Side-chain edits in a nanobody against a teleost SAM domain-containing protein

The nanobody covers a mostly helical surface of its target, a SAM domain-containing protein from teleost fish. One helix presents leucine and valine among polar and charged side chains, and a neighbouring region presents tryptophans beside acidic residues. All structures and changes in binding described here are computed predictions, unconfirmed by measurement.

Target sequence: MGHSCDISRMHCGIFVSKRVSLWSVEDVFEWVKDQFPAHTSMLHTAIIQHAISGRALLRLKDYHLEVLGVESEQQQKEILQDLLLLRVQEEINELSDICSATSAGL

Starting nanobody: QLQLVESGGGLVQAGGSMRLSCAASGFISGYVMGWHRQAPGKQRELVAKIFLTITFYDDSVKGRFTISRDNTKNTVYLQMNSLKVEDTAVYYCAARLPGTRRGRTYWGQGTQVTVSS

Modelled complex:
């Protein structure tokens, strides 16, 4: 087992994942259901009513969460933390695409 | 099938320190790694989580606990300082992928931490 094996599996996993920016409203609900099971019914209604796609999900702020029915500051904080991590992963995937496109262009 | 095994728990006096370890059966570098705890009769609660170098802490442990990871050893740590009796709980290691629509959380078996006054 070597360092290159670890990197290869990590990059392969990233490349096979559907990009968040391409997530449909249904995809967003699937993610929300898994990440926030305690808030699933409330967030489901809001996601459908406001047609929140992956692109919208990546841009949500505390103001948006309040309008969507998440009134507790603690709950907003927890959701925003996980949205931040989702955004960080999306940036990593974008960089990986740039690297892969450069290699494929060879 | 990522497997997680916690260790390092035990009995410690209030004000003391303890370090928990979580050994993973595979690579953890792409995962959000977390520590959760469950006191008797209470719900499991998040203590700390780490993704890359980004860390979050529950307010009750901020400044006292430090989460860290060593990706070369596939291990996550929780350094617990200035322990209080209310920190008594079973501590669980958790792993999940942040950007997966149908991700699952992997959990360890837990390690008991008991803080005596």
């Amino acid at each position: 087992m070597g360092h290159s094996c670890d990197i290869s599996r990590m990059h392969c996993g990233i490349f096979v994942s559907k990009r968040v920016s391409l997530w449909s409203v249904e995809d967003v609900f699937e993610w929300v259901k898994d990440q926030f099971p305690a808030h699933t019914s409330m967030l489901h209604t809001a996601i459908i009513q406001h047609a929140i796609s992956g692109r919208a999900l990546l841009r949500l702020k505390d103001y948006h969460l309040e309008v969507l029915g998440v009134e507790s500051e603690q709950q907003q904080k927890e959701i925003l933390q996980d949205l931040l991590l989702l955004r960080v992963q999306e940036e990593i995937n974008e960089l990986s695409d740039i690297c892969s496109a450069t290699s494929a262009g060879l | 099938q990522l497997q997680l095994v916690e260790s390092g728990g035990g009995l410690v006096q209030a004000g003391g320190s303890m370090r928990l370890s979580c050994a993973a059966s595979g690579f953890i570098s792409g995962y959000v790694m977390g520590w959760h705890r469950q006191a008797p009769g209470k719900q499991r609660e998040l203590v700390a989580k780490i993704f890359l170098t980004i860390t979050f802490y529950d307010d009750s442990v901020k400044g006292r606990f430090t989460i860290s990871r060593d990706n070369t050893k596939n291990t996550v740590y929780l350094q617990m300082n200035s322990l209080k009796v209310e920190d008594t709980a079973v501590y669980y290691c958790a792993a999940r992928l942040p950007g997966t629509r149908r991700g699952r959380t992997y959990w360890g078996q837990g390690t008991q931490v008991t803080v005596s006054s």

Numbering is sequential along each chain and follows no antibody scheme. In the starting design, the first running best, binder Val32, Phe51, Ile54, Phe56 and Pro98 gather around target Leu85. Binder Lys49 and Arg96 form salt bridges with target Asp82, and CDR3 extends to target Trp23 and Asp27.

1. In terms of binding the target, F27E, K49H, L52W and F56Y are predicted to make the binder far inferior to the running best. No reliable complex emerges, so the new contacts are unknown. Histidine is shorter than lysine and mostly uncharged, so it probably gives up the salt bridge from binder Lys49 to target Asp82, although the other edits may also contribute.

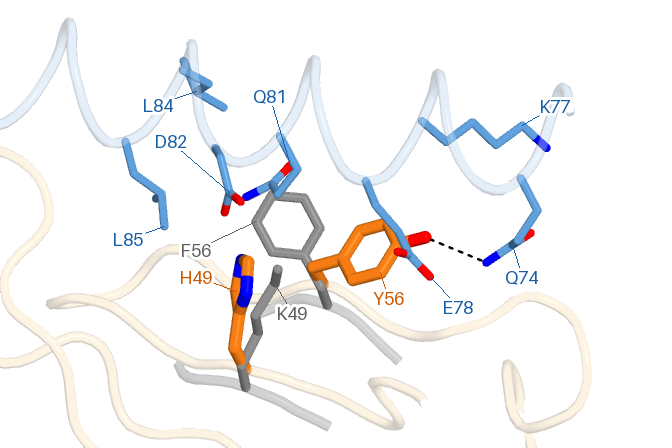
Close-up of F56Y and K49H, with old side chains in gray, new ones in orange, and target residues including Gln81, Asp82 and Leu85 in blue. Each close-up shows one of several predicted models, with close polar atoms joined by dashes; the text counts only contacts that most of the models share.

2. Should the binder carry F51R and F56V, its affinity is expected to fall sharply. In CDR2, Phe51 rests against target Leu85, Val88 and Gln89, and Phe56 against target Gln81 and Leu85. The variant cannot be placed with confidence, plausibly because a charge and a short side chain cover this nonpolar patch poorly.

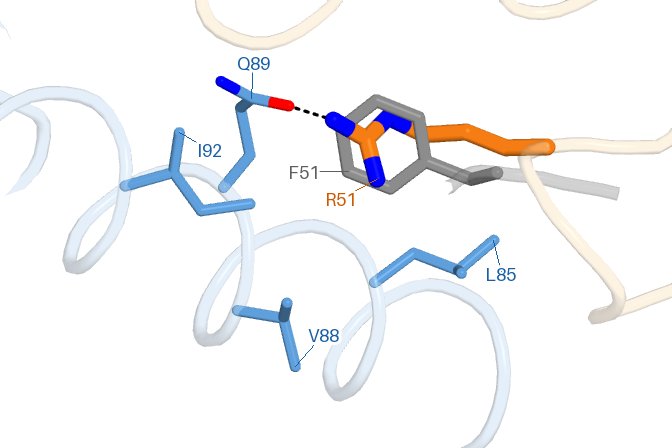
F51R beside target Leu85, Val88, Gln89 and Ile92.

3. Predicted binding with R96A and P98F worsens greatly, and the pose becomes uncertain. Alanine cannot reproduce the bonds of binder Arg96 to target Gln35 and Asp82. Phenylalanine may also be too bulky where binder Pro98 meets target Leu85 and Gln89.

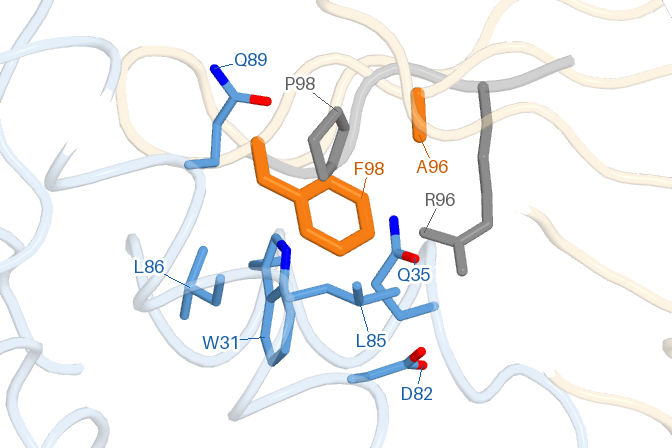
P98F and R96A with target Trp31, Gln35, Asp82, Leu85 and Gln89.

4. For binding the target, F27R and R101S are predicted to make the binder superior to the running best, and both are carried forward. Binder position 27 makes no lasting contact before or after. Binder Ser101 stays against target Trp23 and Asp27, loses the salt bridge to the latter, and gains a hydrogen bond between its backbone and that of target Trp31. Removing a positive charge near target Lys18 may also help. Meanwhile, binder Pro98 loses its hydrogen bond to target Trp31 and its packing against target Leu85.

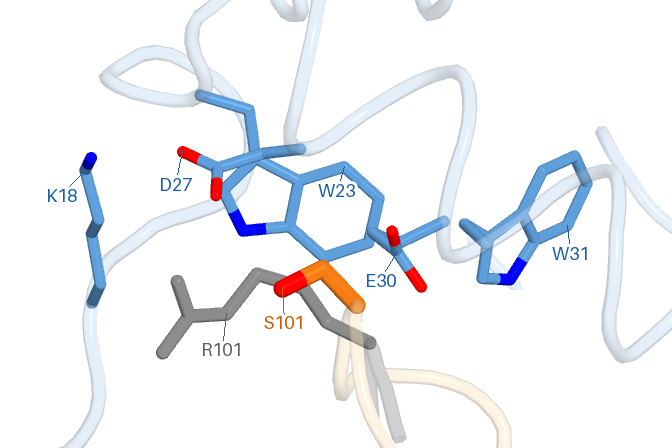
R101S among target Lys18, Trp23, Asp27 and Trp31.

5. Should the binder carry G99K, T100V, R102K and G103E, its computed affinity falls. Binder Lys99 reaches target Val16, Val20, Trp23 and Leu86 and pairs with target Glu90, while binder Lys102 pairs with target Asp82. However, the pose shifts, binder Arg96 lets go of target Gln35, and binder Glu103 lies near the like charge of target Asp34. These costs may outweigh the added contacts.

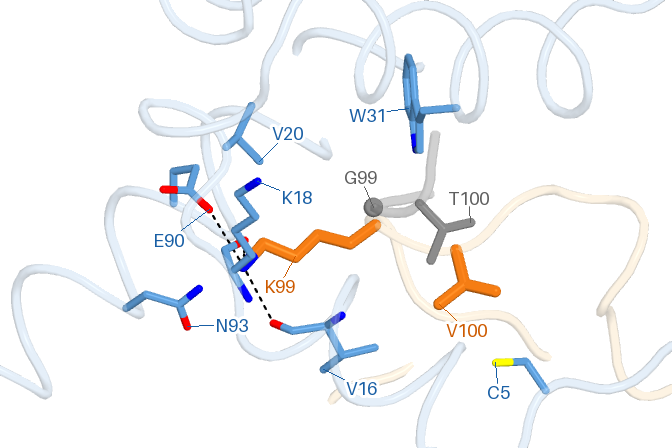
G99K and T100V near target Val16, Lys18, Val20, Trp31 and Glu90.

6. Modelled binding with G30K and G99T worsens. Binder position 30 loses a marginal contact with target Gln89, while binder Thr99 settles against target Val20, Leu86 and Gln89. Binder Pro98 also recovers its earlier contacts, so the interface offers no clear explanation for the decline.

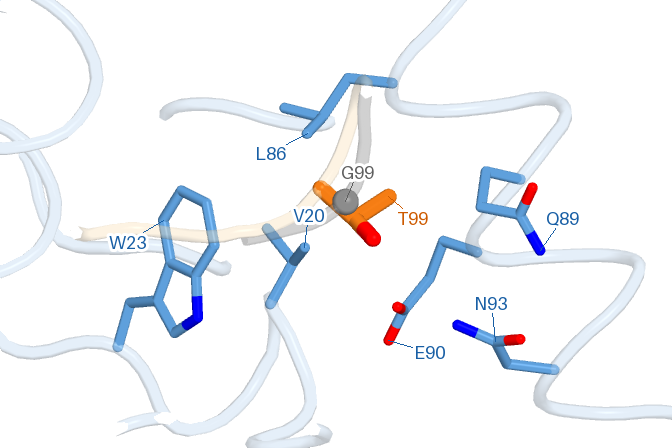
G99T with target Val20, Trp23, Leu86 and Gln89.

7. In terms of binding, V32I, K49V, Y57W and G99R are expected to leave the binder far inferior to the running best. No dependable pose is found. Valine at binder position 49 cannot pair with target Asp82, and arginine may crowd the space where binder Gly99 grazes target Trp23, Leu86 and Gln89.

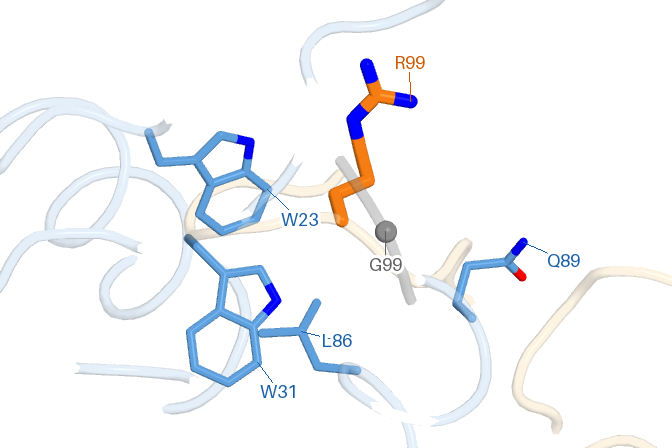
G99R laid onto the earlier design's pose, with target Trp23, Trp31, Leu86 and Gln89.

8. Should the binder carry F56Y and R102F, its predicted affinity drops steeply, with no well-defined complex. Tyrosine adds a hydroxyl to the ring lying against target Gln81 and Leu85, where it may be costly to bury. Phenylalanine replaces binder Arg102 beside target Glu30, an acidic setting probably ill suited to a nonpolar ring.

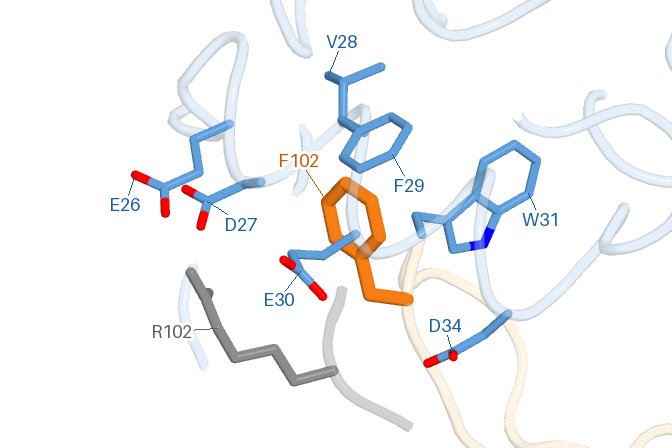
R102F laid onto the earlier design's pose, near target Asp27, Glu30, Trp31 and Asp34.

9. Predicted binding with L97K and S101P roughly holds, and the running best is unchanged. Binder Lys97 only brushes target Gln35. Like serine, binder Pro101 lies against target Trp23 and Asp27 and keeps the backbone hydrogen bond with target Trp31, suggesting that the serine hydroxyl is dispensable.

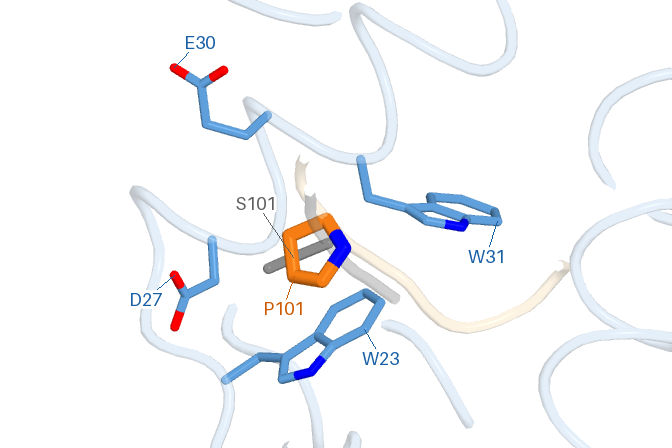
S101P beside target Trp23, Asp27, Glu30 and Trp31.

10. For binding the target, K49R, R96L, G99W and T100A are computed to make the binder far inferior to the running best. Its placement is unresolved. Both binder partners of target Asp82 change: position 49 keeps its charge in a different shape, and position 96 loses it. Tryptophan at binder position 99 may further strain CDR3.

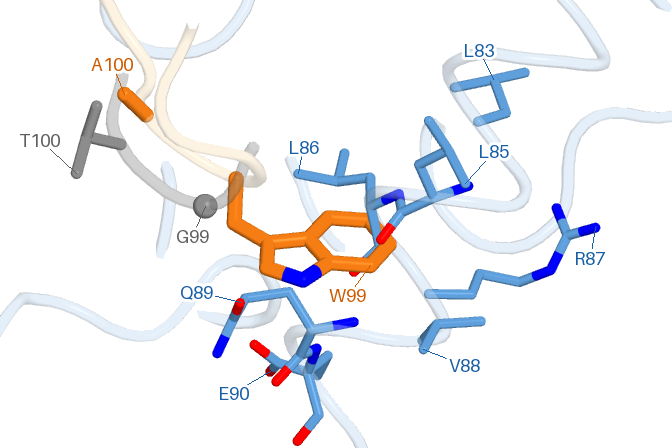
G99W and T100A laid onto the earlier design's pose, with target Leu85, Leu86, Gln89 and Glu90.

11. Should the binder carry G99E and R102Y, its affinity is expected to fall markedly. Without a trustworthy pose, the cause can only be inferred. The edits remove a flexible glycine and the arginine lying against target Glu30, making CDR3 less positive opposite an acidic surface.

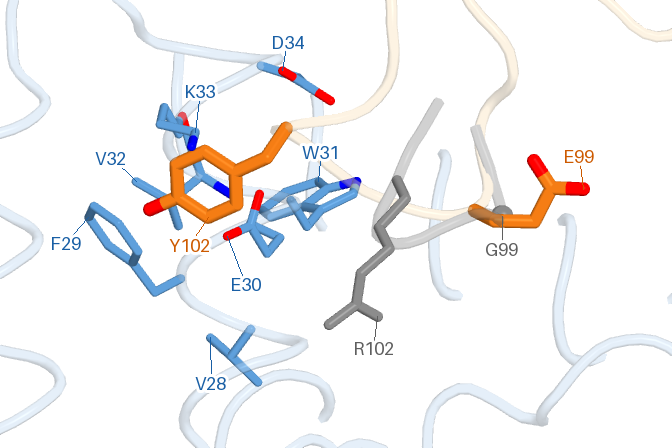
R102Y and G99E laid onto the earlier design's pose, near target Glu30, Trp31 and Asp34.

12. Computed binding with P98N and S101R improves, and this variant becomes the running best. Where binder Pro98 rests on target Gln89, asparagine lies against target Leu85 and hydrogen-bonds to its backbone, which proline has no donor to do. Binder Arg101 regains the salt bridge to target Asp27, this time with the backbone bond to target Trp31 in place. Binder Leu97 and Thr100 also meet target Phe15. Neither edit is tested alone, so the credit cannot be divided.

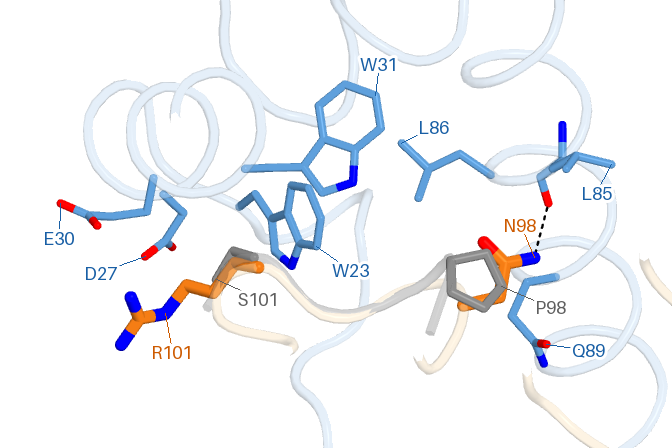
S101R and P98N with target Trp23, Asp27, Trp31, Leu85 and Gln89.

13. In terms of binding, I54R, L97I, G99R and R102K are predicted to make the binder far inferior to the running best. No credible complex results. Binder Ile54 covers target Leu85 and Val88, which offer arginine no countercharge, and added bulk at binder position 99 may compound the problem.

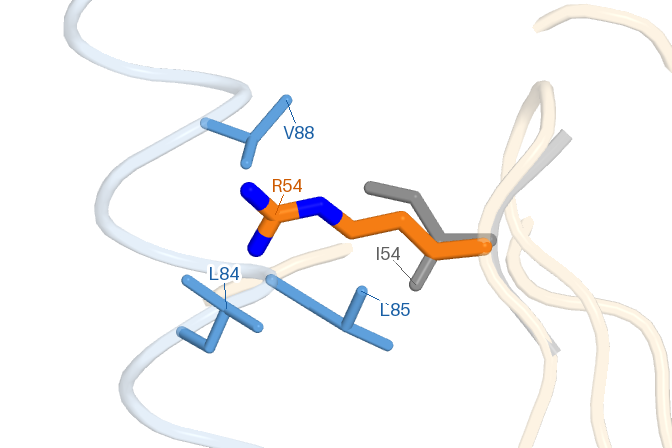
I54R laid onto the earlier design's pose, beside target Leu84, Leu85 and Val88.

14. Should the binder carry V32I, R101V, R102K and G103S, its modelled affinity rises, and all of these edits are carried forward. Binder Ile32 keeps the contact with target Leu85 using a larger side chain. Binder Val101 fits against target Trp23, Asp27 and Glu30, without arginine's salt bridge or backbone bond. The backbone of binder Lys102 hydrogen-bonds to target Asp34, which binder Ser103 only skims. The contacts with target Phe15 disappear, as does the packing of binder Arg96 against target Asp34. The new packing and hydrogen bond may more than repay these losses.

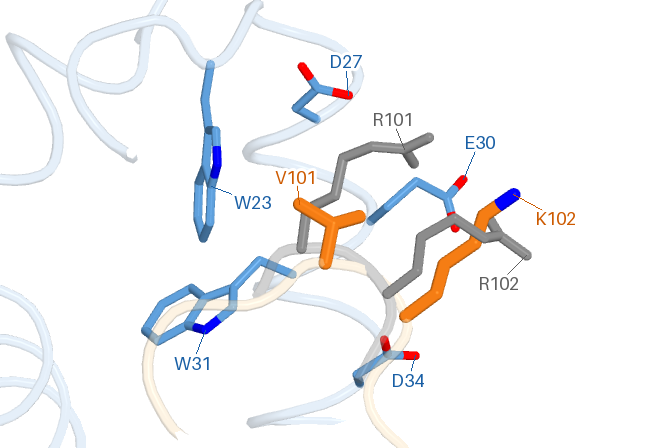
R101V and R102K among target Trp23, Asp27, Glu30 and Asp34.

15. Predicted binding with F56T and K102Y worsens greatly. Binder Thr56 hydrogen-bonds to target Gln81 but no longer reaches target Leu85. Binder Tyr102 loses the bond to target Asp34, and binder Arg96 and Val101 slip from target Gln35 and Glu30, respectively. The added polar contact apparently cannot offset losses in both loops.

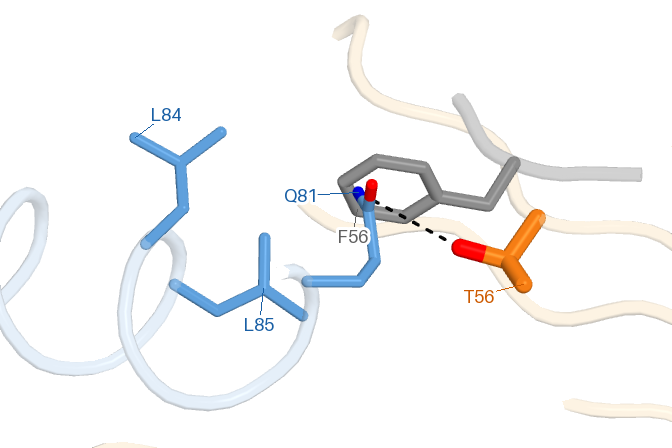
F56T beside target Gln81, Leu84 and Leu85.

16. For binding the target, N98P and V101P are expected to make the binder far inferior to the running best. The pose is indeterminate, but proline cannot replace the hydrogen bond from binder Asn98 to target Leu85. Both prolines are tolerated together in variant 9, so their cost here probably depends on the surrounding sequence.

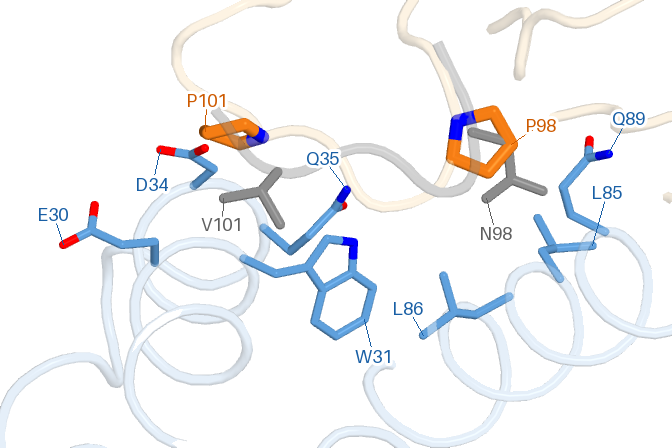
V101P and N98P laid onto the earlier design's pose, with target Glu30, Trp31, Leu85 and Gln89.

17. Should the binder carry I32T and N98S, its predicted affinity falls sharply. Both smaller side chains make only glancing contact with target Leu85, and the hydrogen bond to its backbone is gone. A new contact between binder Leu52 and target Ile92 seems insufficient to compensate.

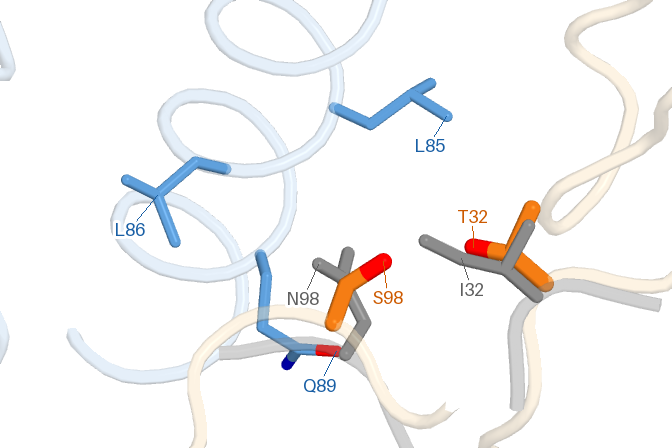
N98S and I32T near target Leu85, Leu86 and Gln89.

The best design overall is variant 14, which differs from the start by F27R, V32I, P98N, R101V, R102K and G103S. It is predicted to bind far better than the start, and its interface is modelled with moderate confidence.

Final nanobody: QLQLVESGGGLVQAGGSMRLSCAASGRISGYIMGWHRQAPGKQRELVAKIFLTITFYDDSVKGRFTISRDNTKNTVYLQMNSLKVEDTAVYYCAARLNGTVKSRTYWGQGTQVTVSS

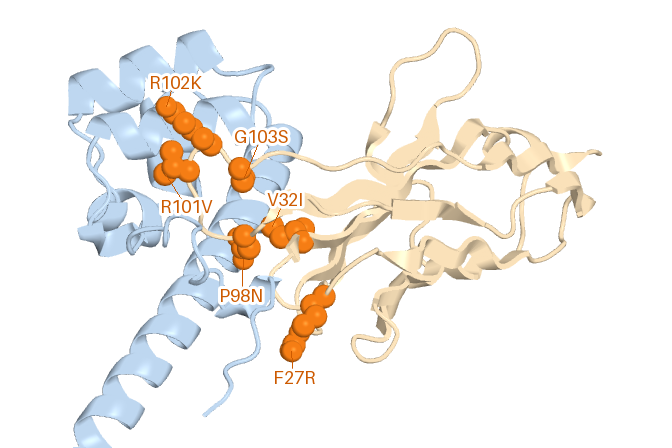
The whole final complex, with the target in pale blue, the binder in pale orange, and side chains that differ from the start as orange spheres.

Because every variant combines edits, preferences at single positions remain inferences. Above all, the predictions favor a nonpolar cover over target Leu85 and Val88, built from binder Ile32, Phe51, Ile54 and Phe56, with binder Asn98 bonding to the backbone of target Leu85. Around this core, binder Lys49 and Asp59 pair with target Asp82 and Lys77, and binder Arg96 engages target Gln35 and the backbone of target Asp34. Binder position 101 accepts several side chains against target Trp23 and Asp27, and the favored combination has valine there and lysine at 102. The predictions disfavor variants that put smaller or charged residues into the nonpolar cover, add a hydroxyl to binder Phe56, replace binder Lys49 or Arg96, or place an aromatic ring at binder position 102. They also favor keeping binder Gly99, since every variant with a side chain there fares worse, even when it adds contacts.